Scientist: A tyrosine on a helix of N-alpha-acetyltransferase 11 stands out at this site, offering both an aromatic ring and a hydroxyl. A nanobody is being fitted to that surface, and both chains are numbered sequentially.

Target: MNIRNARPDDLMNMQHCNLLCLPENYQMKYYFYHGLSWPQLSYIAEDEDGKIVGYVLAKMEEDPDDVPHGHITSLAVKRSHRRLGLAQKLMDQASRAMIENFGAKYVSLHVRKSNRAALHLYSNTLNFQVSEVEPKYYADGEDAYAMKRDLSQMTDELRRQLVLKKNRYVVLGSEETQGGTLPDAGEACLPKNPTSKDSGSSDSTDVQDSSEDLDSIS

Starting nanobody: EVQLVESGGGLVQPGGSLRLSCAASGRTSGNYALGWYRQAPGKGRELVAGILVKTGETGYADSVKGRFTISRDNAKNTLYLQMNSLRPEDTAVYYCAFFLITDYRGRINFETYWGQGTLVTVSS

In silico complex, binder last:
């Protein structure tokens, strides 16, 4: 199981991962826009055969009256792979990239008011909080909960990890070493799988068929 | 309002090259993308290549990567698709597309304009 930055070559496979409910050209425009505008922010999870089993599609919001912040357009993990904490890992990777590349202070998403399963997932597993209700956000007229996850704690952790790596460099440089392998900090995060079936972060109409192979989380 | 006129299609042998052009006129300001789509007989319309005008970033479908190059001449307001090493499976009607993008508070809307298409046939 591998999580990596999405490349332009992955965009069609990411669409297939979320397929079944939308016209291809409509969804491809979304993936194309995200992948070209913010190549650093989208990630895929792939199995040992290189098949995509989950993804996160993310972007930065352009709001000059607010601090820098990102947005999760779509988050999906195949039903067969949900118990592996992939949704949390994908979300964390995108959030980390938002901090590192764009100085994001928070990340946001939208979810249908009626989608209790997705709301529960984002609130309880992914540490999002409802920030406001946006009336008639979806094309069919349904309201959305706008949800935010503050990134200050992750920013502090990333800065702390960087300081620890610098301290290792200073110790090695003080001993006048000929260069050693720099230790990497380990990652340990195994949150429970999300249970949402809905795609709720797009202002396009997202209609999700029951997919035999896929759950959409956003 | 945007109008798009494609040209440069035709009959070509396998391994050959063609250069498609798309002249755009009308409102071309704002945040937008330009792209080439194609539709083979009995198949749906698929994205071939695209370019974001604001950043100049380009993207390609896997089936054409390394063989096709999208480019734009800002002065002439013209989009190009250089197609090299053509194969019979590249046979299709090729469409130029203009996507006006509005992106605000998580809402992304595309207003799409299409040309009429230009036929490319790759055959011996």
């Amino acid at each position: 199981m591998n999580i990596r930055n999405a490349r332009p070559d992955d965009l069609m496979n990411m669409q297939h991962c979320n397929l079944l409910c939308l016209p291809e050209n409509y969804q491809m425009k979304y993936y194309f826009y995200h992948g070209l505008s913010w190549p650093q922010l989208s990630y895929i999870a792939e199995d040992e055969d290189g098949k995509i089993v989950g993804y996160v599609l993310a972007k930065m919001e352009e709001d000059p009256d607010d601090v820098p912040h990102g947005h999760i357009t779509s988050l999906a993990v195949k039903r067969s792979h949900r118990r592996l904490g992939l949704a949390q890992k994908l979300m964390d990777q995108a959030s980390r990239a938002m901090i590192e590349n764009f100085g994001a202070k928070y990340v946001s998403l939208h979810v249908r008011k009626s989608n209790r399963a997705a709301l529960h997932l984002y609130s309880n597993t992914l540490n999002f909080q409802v920030s406001e209700v946006e009336p008639k956000y979806y094309a069919d007229g349904e309201d959305a909960y706008a949800m935010k996850r503050d990134l200050s704690q992750m920013t502090d952790e990333l800065r702390r990890q960087l300081v620890l790596k610098k301290n290792r460099y200073v110790v090695l440089g003080s001993e006048e070493t000929q260069g050693g392998t720099l230790p990497d900090a380990g990652e340990a995060c195994l949150p429970k799988n999300p249970t949402s079936k809905d795609s709720g972060s797009s202002d396009s109409t997202d209609v999700q068929d029951s997919s035999e192979d896929l759950d959409s989380i956003s | 309002e945007v109008q798009l006129v494609e040209s440069g299609g035709g009959l070509v042998q396998p391994g050959g090259s063609l250069r498609l052009s798309c002249a755009a006129s009308g409102r071309t300001s704002g945040n937008y993308a330009l792209g080439w789509y194609r539709q083979a007989p009995g198949k749906g319309r698929e994205l071939v290549a695209g370019i974001l005008v604001k950043t100049g970033e380009t993207g390609y479908a896997d089936s054409v990567k390394g063989r096709f190059t999208i480019s734009r001449d800002n002065a002439k307001n013209t989009l190009y698709l250089q197609m090299n090493s053509l194969r019979p499976e590249d046979t299709a009607v090729y469409y130029c597309a203009f996507f006006l993008i509005t992106d605000y508070r998580g809402r992304i809307n595309f207003e799409t304009y299409w040309g009429q298409g230009t036929l490319v046939t790759v055959s011996s």

What holds them together?

Colleague: Every structure and outcome here is computed, with no experimental confirmation. That tyrosine is the target's Tyr33, which the binder's CDR3 surrounds with Ile101, Asp103, Ile108 and Phe110. CDR2 lies against the target's Leu36, and framework Leu47 covers its Met28 and Phe32.

Scientist: The first round combines the binder replacements Glu57→Met in CDR2 and Arg107→Trp in CDR3. What happens?

Colleague: Predicted binding is about the same. Met57 keeps the contact with the target's Leu36 and adds Pro8, while Trp107 rests on the target's Tyr137 as arginine does. The pose shifts, and binder Lys54 loses its salt bridge to Glu62, so gains and losses may cancel. The starting design remains the current lead.

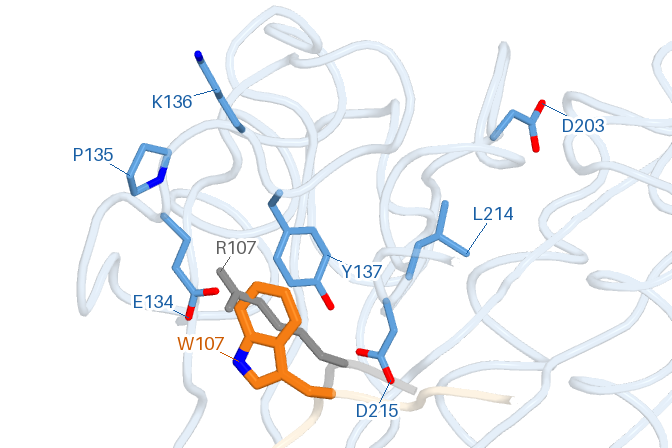
Arg107→Trp near the target's Glu134, Lys136 and Tyr137, with the old side chain gray, the new one orange and target residues blue. The close-ups each come from a single predicted structure, whose polar contacts are dashed; the text counts only contacts that most of the models share.

Scientist: What about Thr102→Tyr in CDR3?

Colleague: It is predicted to bind far worse, and is dropped. Thr102 has no stable contact with the target, yet with tyrosine the model cannot place the binder reliably. The contacts don't explain this, though a bulky ring might disturb the loop's shape.

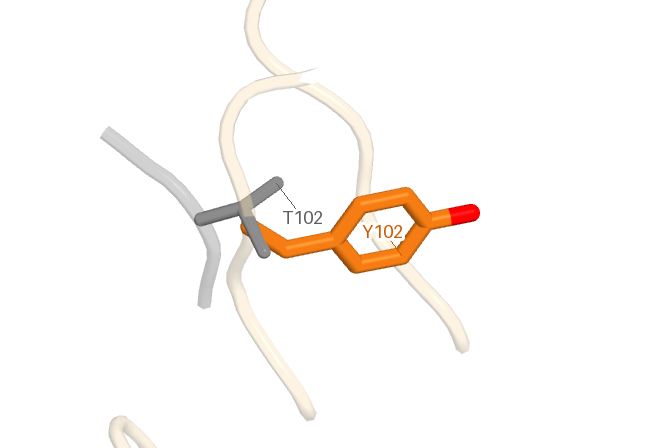
Thr102→Tyr laid onto the earlier pose, with no target residue close enough to draw.

Scientist: And Gly59→Ser in CDR2 with Thr112→Trp in CDR3?

Colleague: That pair is expected to hurt badly, so the current lead stands. Gly59 grazes the target's Phe32 and Leu36, and Thr112 hydrogen-bonds to its Lys29. The variant has no dependable pose. Serine may crowd a greasy spot, or tryptophan may forfeit the bond, but the two can't be separated.

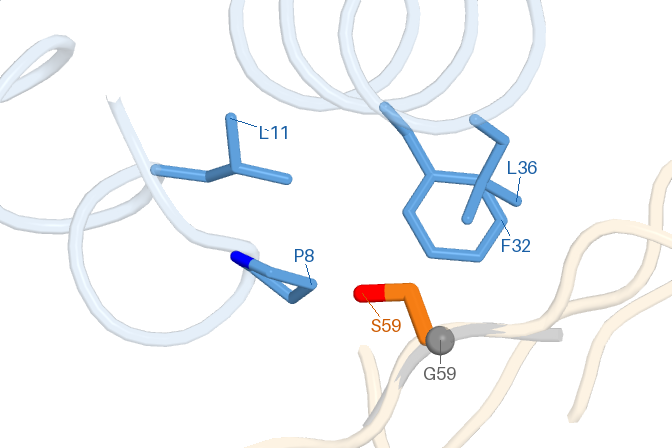
Gly59→Ser laid onto the earlier pose, near the target's Pro8, Leu11, Phe32 and Leu36.

Scientist: How do Ile101→Met and Gly106→Ser fare, both in CDR3?

Colleague: They are far inferior by the score, and are set aside. Ile101 sits against the target's Tyr33, and the Gly106 backbone hydrogen-bonds to its Glu61 and Tyr137. With both replaced, the binder's position becomes uncertain, leaving no new contacts to show which is responsible.

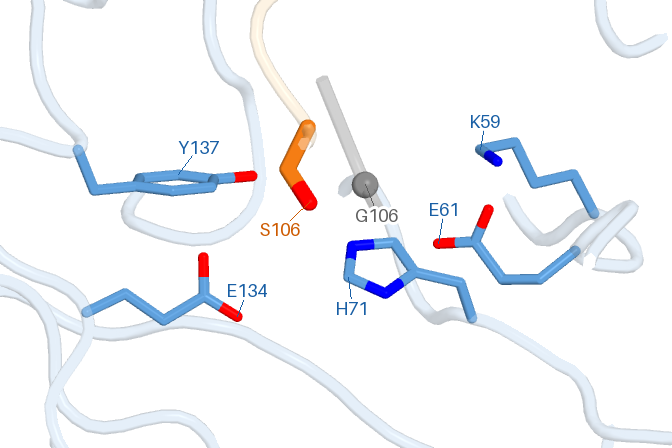
Gly106→Ser laid onto the earlier pose, near the target's Lys59, Glu61, His71 and Tyr137.

Scientist: Back in CDR2, what does Glu57→Leu do alone?

Colleague: It is predicted to bind better, and becomes the current lead. Glutamate touches the target's Leu36, whereas leucine reaches Pro39 too, and binder Thr55 gains a hydrogen bond to the Leu36 backbone. A nonpolar side chain probably suits this patch better than a charge. Methionine is nonpolar too, but it reaches Pro8 instead of Pro39, and its own effect is tangled with that of Trp107.

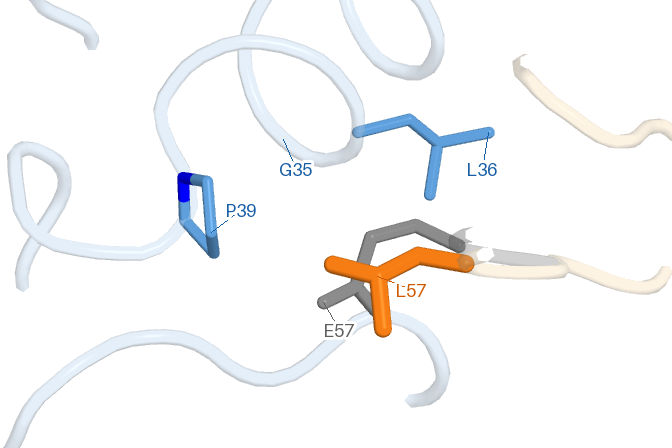
Glu57→Leu beside the target's Gly35, Leu36 and Pro39, with the old binder laid onto the new pose.

Scientist: Next come Thr58→Arg in CDR2 and Gly106→Ser. What is the result?

Colleague: Together they are superior by the score, and both enter the current lead. The pose moves. Thr58 only brushes the target's Leu36, and arginine only brushes Leu36 and Pro8. Ser106 keeps the backbone bond to the target's Glu61, adds hydrogen bonds to Glu61 and His71, and nestles against His71. A small hydroxyl plausibly suits those polar neighbours, though this round can't assign the credit.

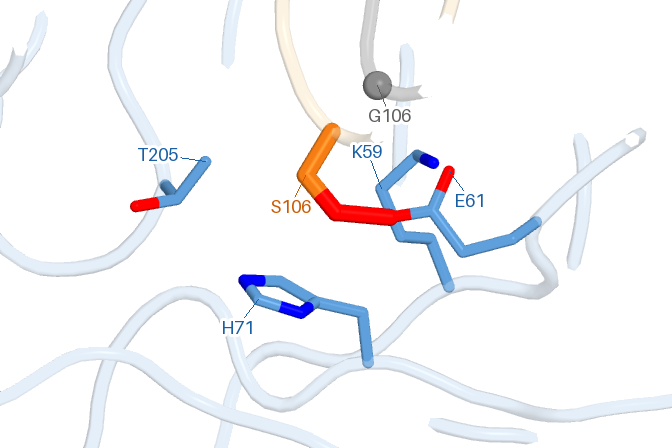
Gly106→Ser among the target's Lys59, Glu61 and His71.

Scientist: Suppose CDR3 takes Tyr104→Arg and Ser106→Gly?

Colleague: Predicted binding is far worse, and neither is kept. Position 104 has no lasting contact either way, while glycine retains only the backbone bond to the target's Glu61. As the binder shifts, it picks up contacts with Phe32 and Met28, but its Leu47 leaves Met28 and its Thr55 lets go of Leu36 and Ser37. The cost may be spread across the interface.

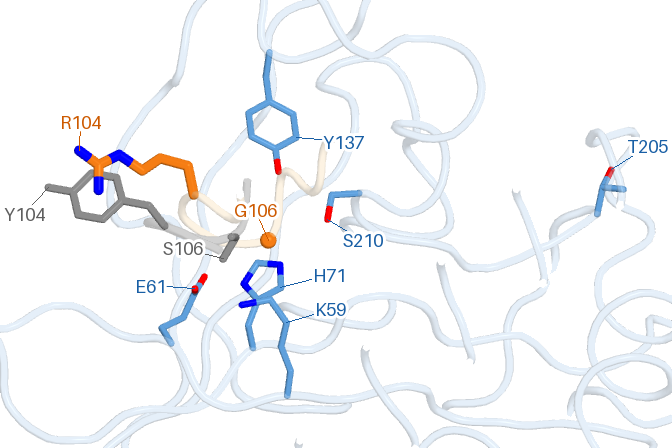
Ser106→Gly and Tyr104→Arg, with the target's Lys59, Glu61, His71 and Tyr137.

Scientist: What of Arg105→Gly, in the same loop?

Colleague: Expect it to hurt severely; the current lead keeps arginine. Arg105 merely skims the target's Glu61, yet glycine leaves no trustworthy pose. So light a contact doesn't account for that. Perhaps glycine loosens the loop, or the positive charge matters near an acidic surface.

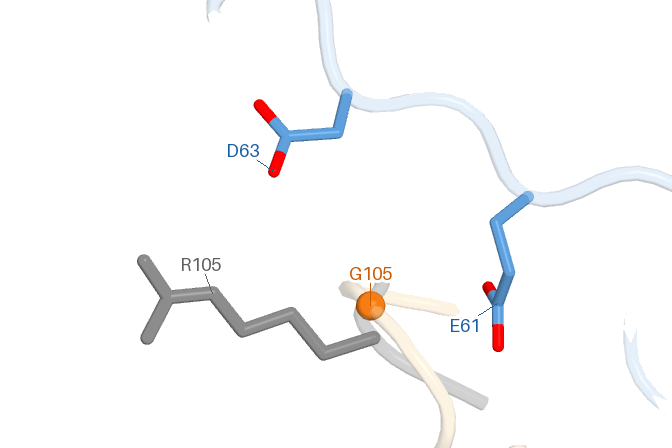
Arg105→Gly near the target's Glu61 and Asp63.

Scientist: How about Gly50→Ser and Thr55→Asn in CDR2?

Colleague: The variant is predicted to bind much worse, and is discarded. Ser50, like glycine, hardly reaches the target's Phe32 and Leu36. Thr55 bonds to the Leu36 backbone and leans on Ser37, whereas asparagine, in a shifted pose, only grazes Ser37. The lost bond is a likely contributor, but Ser50 may share the blame.

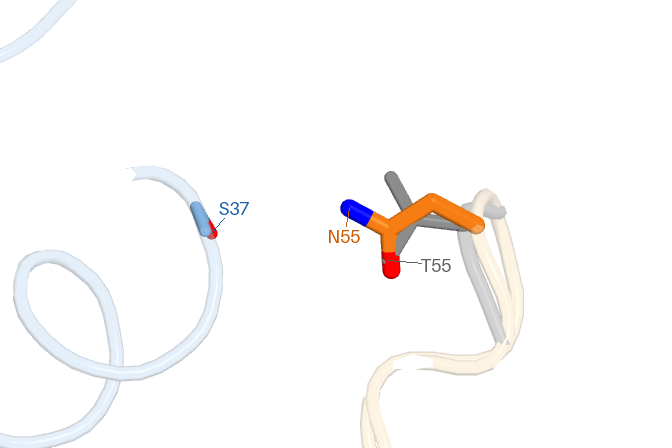
Thr55→Asn beside the target's Ser37, with the old binder laid onto the new pose.

Scientist: And Ala33→Leu in CDR1 with Ile108→Val in CDR3?

Colleague: These are expected to help, and both join the current lead. The binder's Ala33 has no steady partner, but leucine reaches the target's Lys29 and Phe32. Val108 keeps the target's Tyr30 and Tyr33 while giving up Lys59, and the pose adjusts. Leucine may fill a gap against the aromatic ring and the lysine's carbon chain, although neither replacement is isolated.

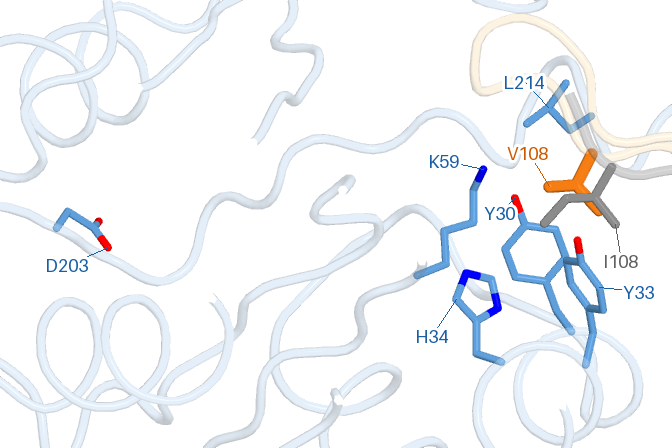
Ile108→Val near the target's Tyr30, Tyr33, His34 and Lys59.

Scientist: What does the reversal Arg58→Thr do?

Colleague: It is level by the score, so Arg58 stays. The pose moves, but either side chain only skirts the target's Pro8 and Leu36. Arginine appears to add little here, which indirectly suggests that Ser106 matters more in their joint round.

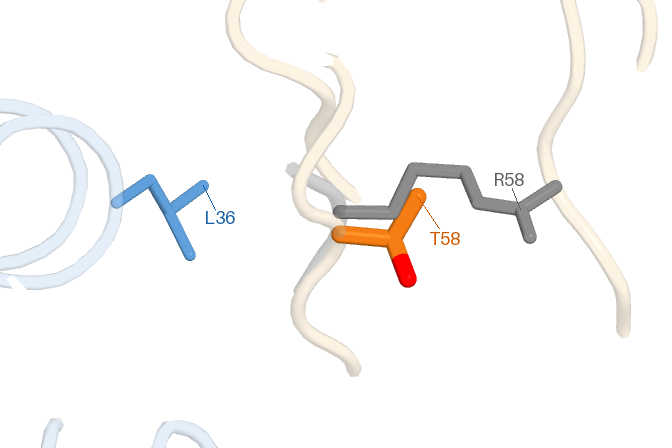
Arg58→Thr beside the target's Leu36.

Scientist: What follows from Phe99→His and Ile101→Val in CDR3?

Colleague: They are expected neither to help nor to hurt, and aren't adopted. In a shifted pose, histidine nearly loses the contact phenylalanine makes with the target's Lys29, while valine still meets Tyr33. A smaller branched side chain seems sufficient at 101, at least in this pairing.

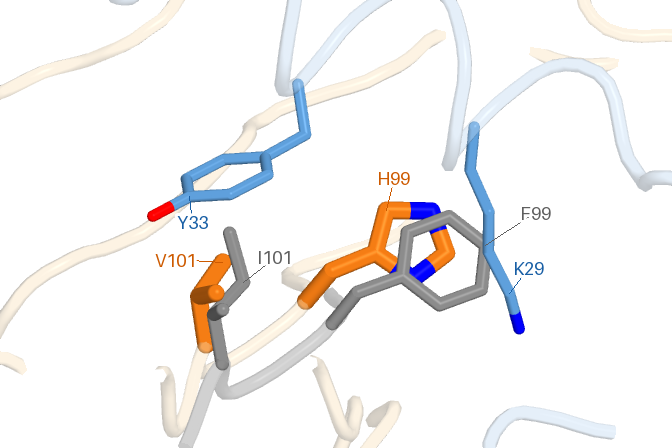
Ile101→Val and Phe99→His with the target's Lys29 and Tyr33.

Scientist: And Phe99→His with Ser106→Gly?

Colleague: Predicted binding is essentially unchanged, as is the current lead. His99 again just brushes the target's Lys29, and glycine gives up serine's extra bonds to Glu61 and His71. But the pose shifts, letting binder Arg105 form salt bridges with Glu132 and Glu134, and binder Arg107 bond to the Tyr137 backbone. Those may compensate, so serine doesn't look indispensable.

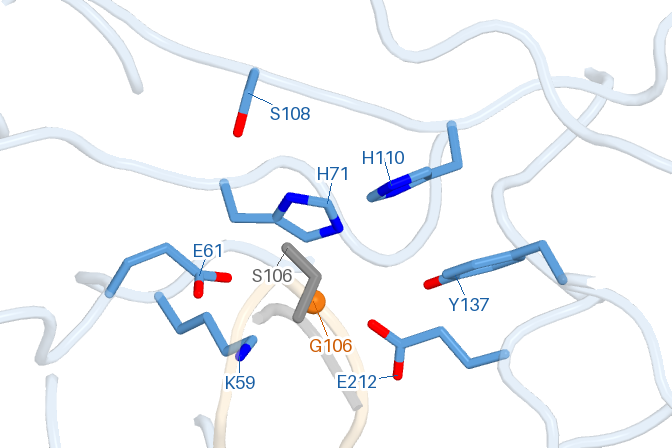
Ser106→Gly near the target's Lys59, Glu61, His71 and Tyr137.

Scientist: How does the binder take Leu33→Gly with Gly59→Leu?

Colleague: That version is inferior by the score, and is not carried forward. Gly33 loses the target's Lys29 and scarcely meets Phe32. Leu59 turns glancing contacts with Pro8, Phe32 and Leu36 into close ones. The binder resettles, with its Leu47 trading Phe32 for Met12, its Leu52 reaching Phe32 and its Thr112 bonding to Lys29. These gains don't pay off, perhaps because a gap opens at 33 or because bulk at 59 displaces the binder.

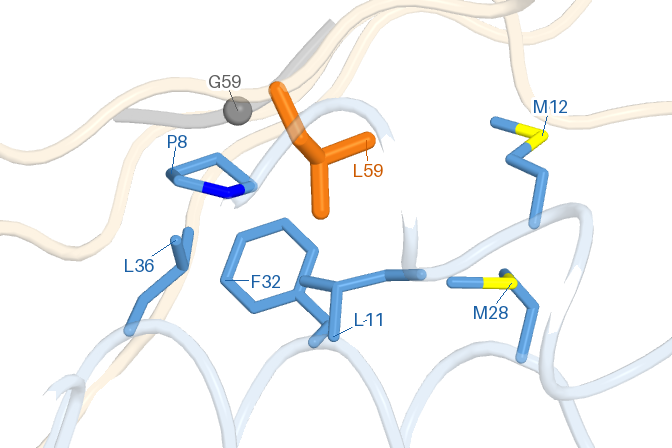
Gly59→Leu among the target's Pro8, Met12, Phe32 and Leu36.

Scientist: What about Tyr104→Arg by itself?

Colleague: It is predicted to bind about equally well, so tyrosine stays. Neither residue holds a contact with the target, though the pose shifts. Both this replacement and Ser106→Gly now appear in neutral variants, so their poor showing together may depend on the combination or on that earlier design.

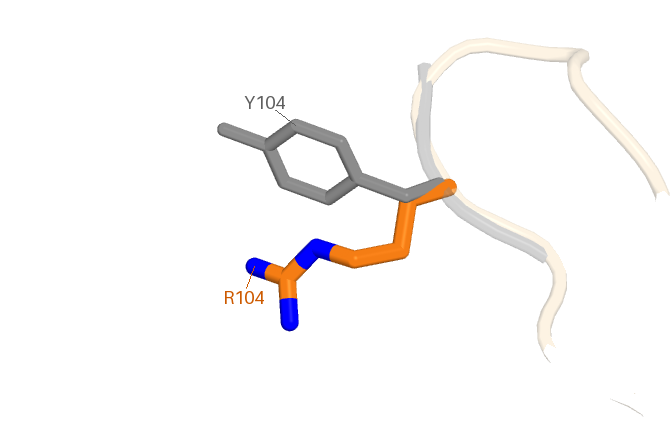
Tyr104→Arg, with no target residue close enough to draw.

Scientist: Which design comes out best overall?

Colleague: The one carrying Ala33→Leu, Glu57→Leu, Thr58→Arg, Gly106→Ser and Ile108→Val. It is predicted to bind far better than the start, with a confidently modelled interface.

Final nanobody: EVQLVESGGGLVQPGGSLRLSCAASGRTSGNYLLGWYRQAPGKGRELVAGILVKTGLRGYADSVKGRFTISRDNAKNTLYLQMNSLRPEDTAVYYCAFFLITDYRSRVNFETYWGQGTLVTVSS

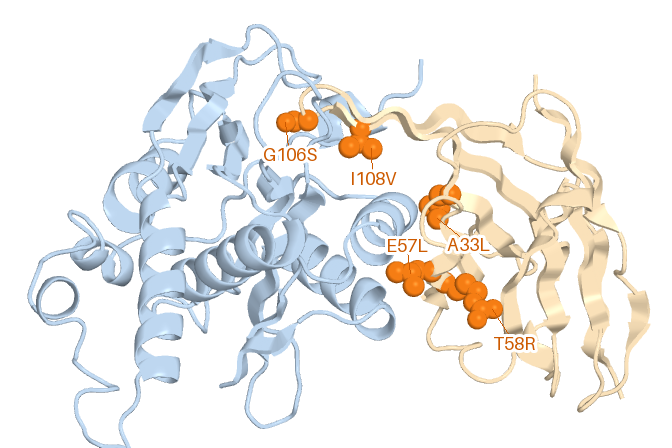
The whole final complex, with the target pale blue, the binder pale orange and the side chains that differ from the start as orange spheres.

Scientist: So what does this target want from a binder?

Colleague: The predictions favor nonpolar cover for its helical face. Binder Ile101, Val108 and Phe110 gather around the target's Tyr33, with the latter two also on Tyr30. Binder Leu33 and Leu47 cover Phe32, while Leu52 and Leu57 cover Leu36. Leucine in place of glutamate at 57 is the one gain traced to a single replacement.

Around that core, they favor matched polar partners: binder Asp103 for the target's Tyr33 and Lys59, Lys54 for Glu62, Lys65 for Asp9, and Thr55 for the Leu36 backbone. Position 106 suits a small residue that bonds to Glu61, with serine also reaching His71. Binder positions 58, 99 and 104 look more tolerant.

They argue against tyrosine at binder position 102 and glycine at 105, although neither position makes much contact in the design where it is replaced. Enlarging Gly50 or Gly59, or replacing Thr55 or Thr112, also looks risky, but that evidence comes only from paired replacements.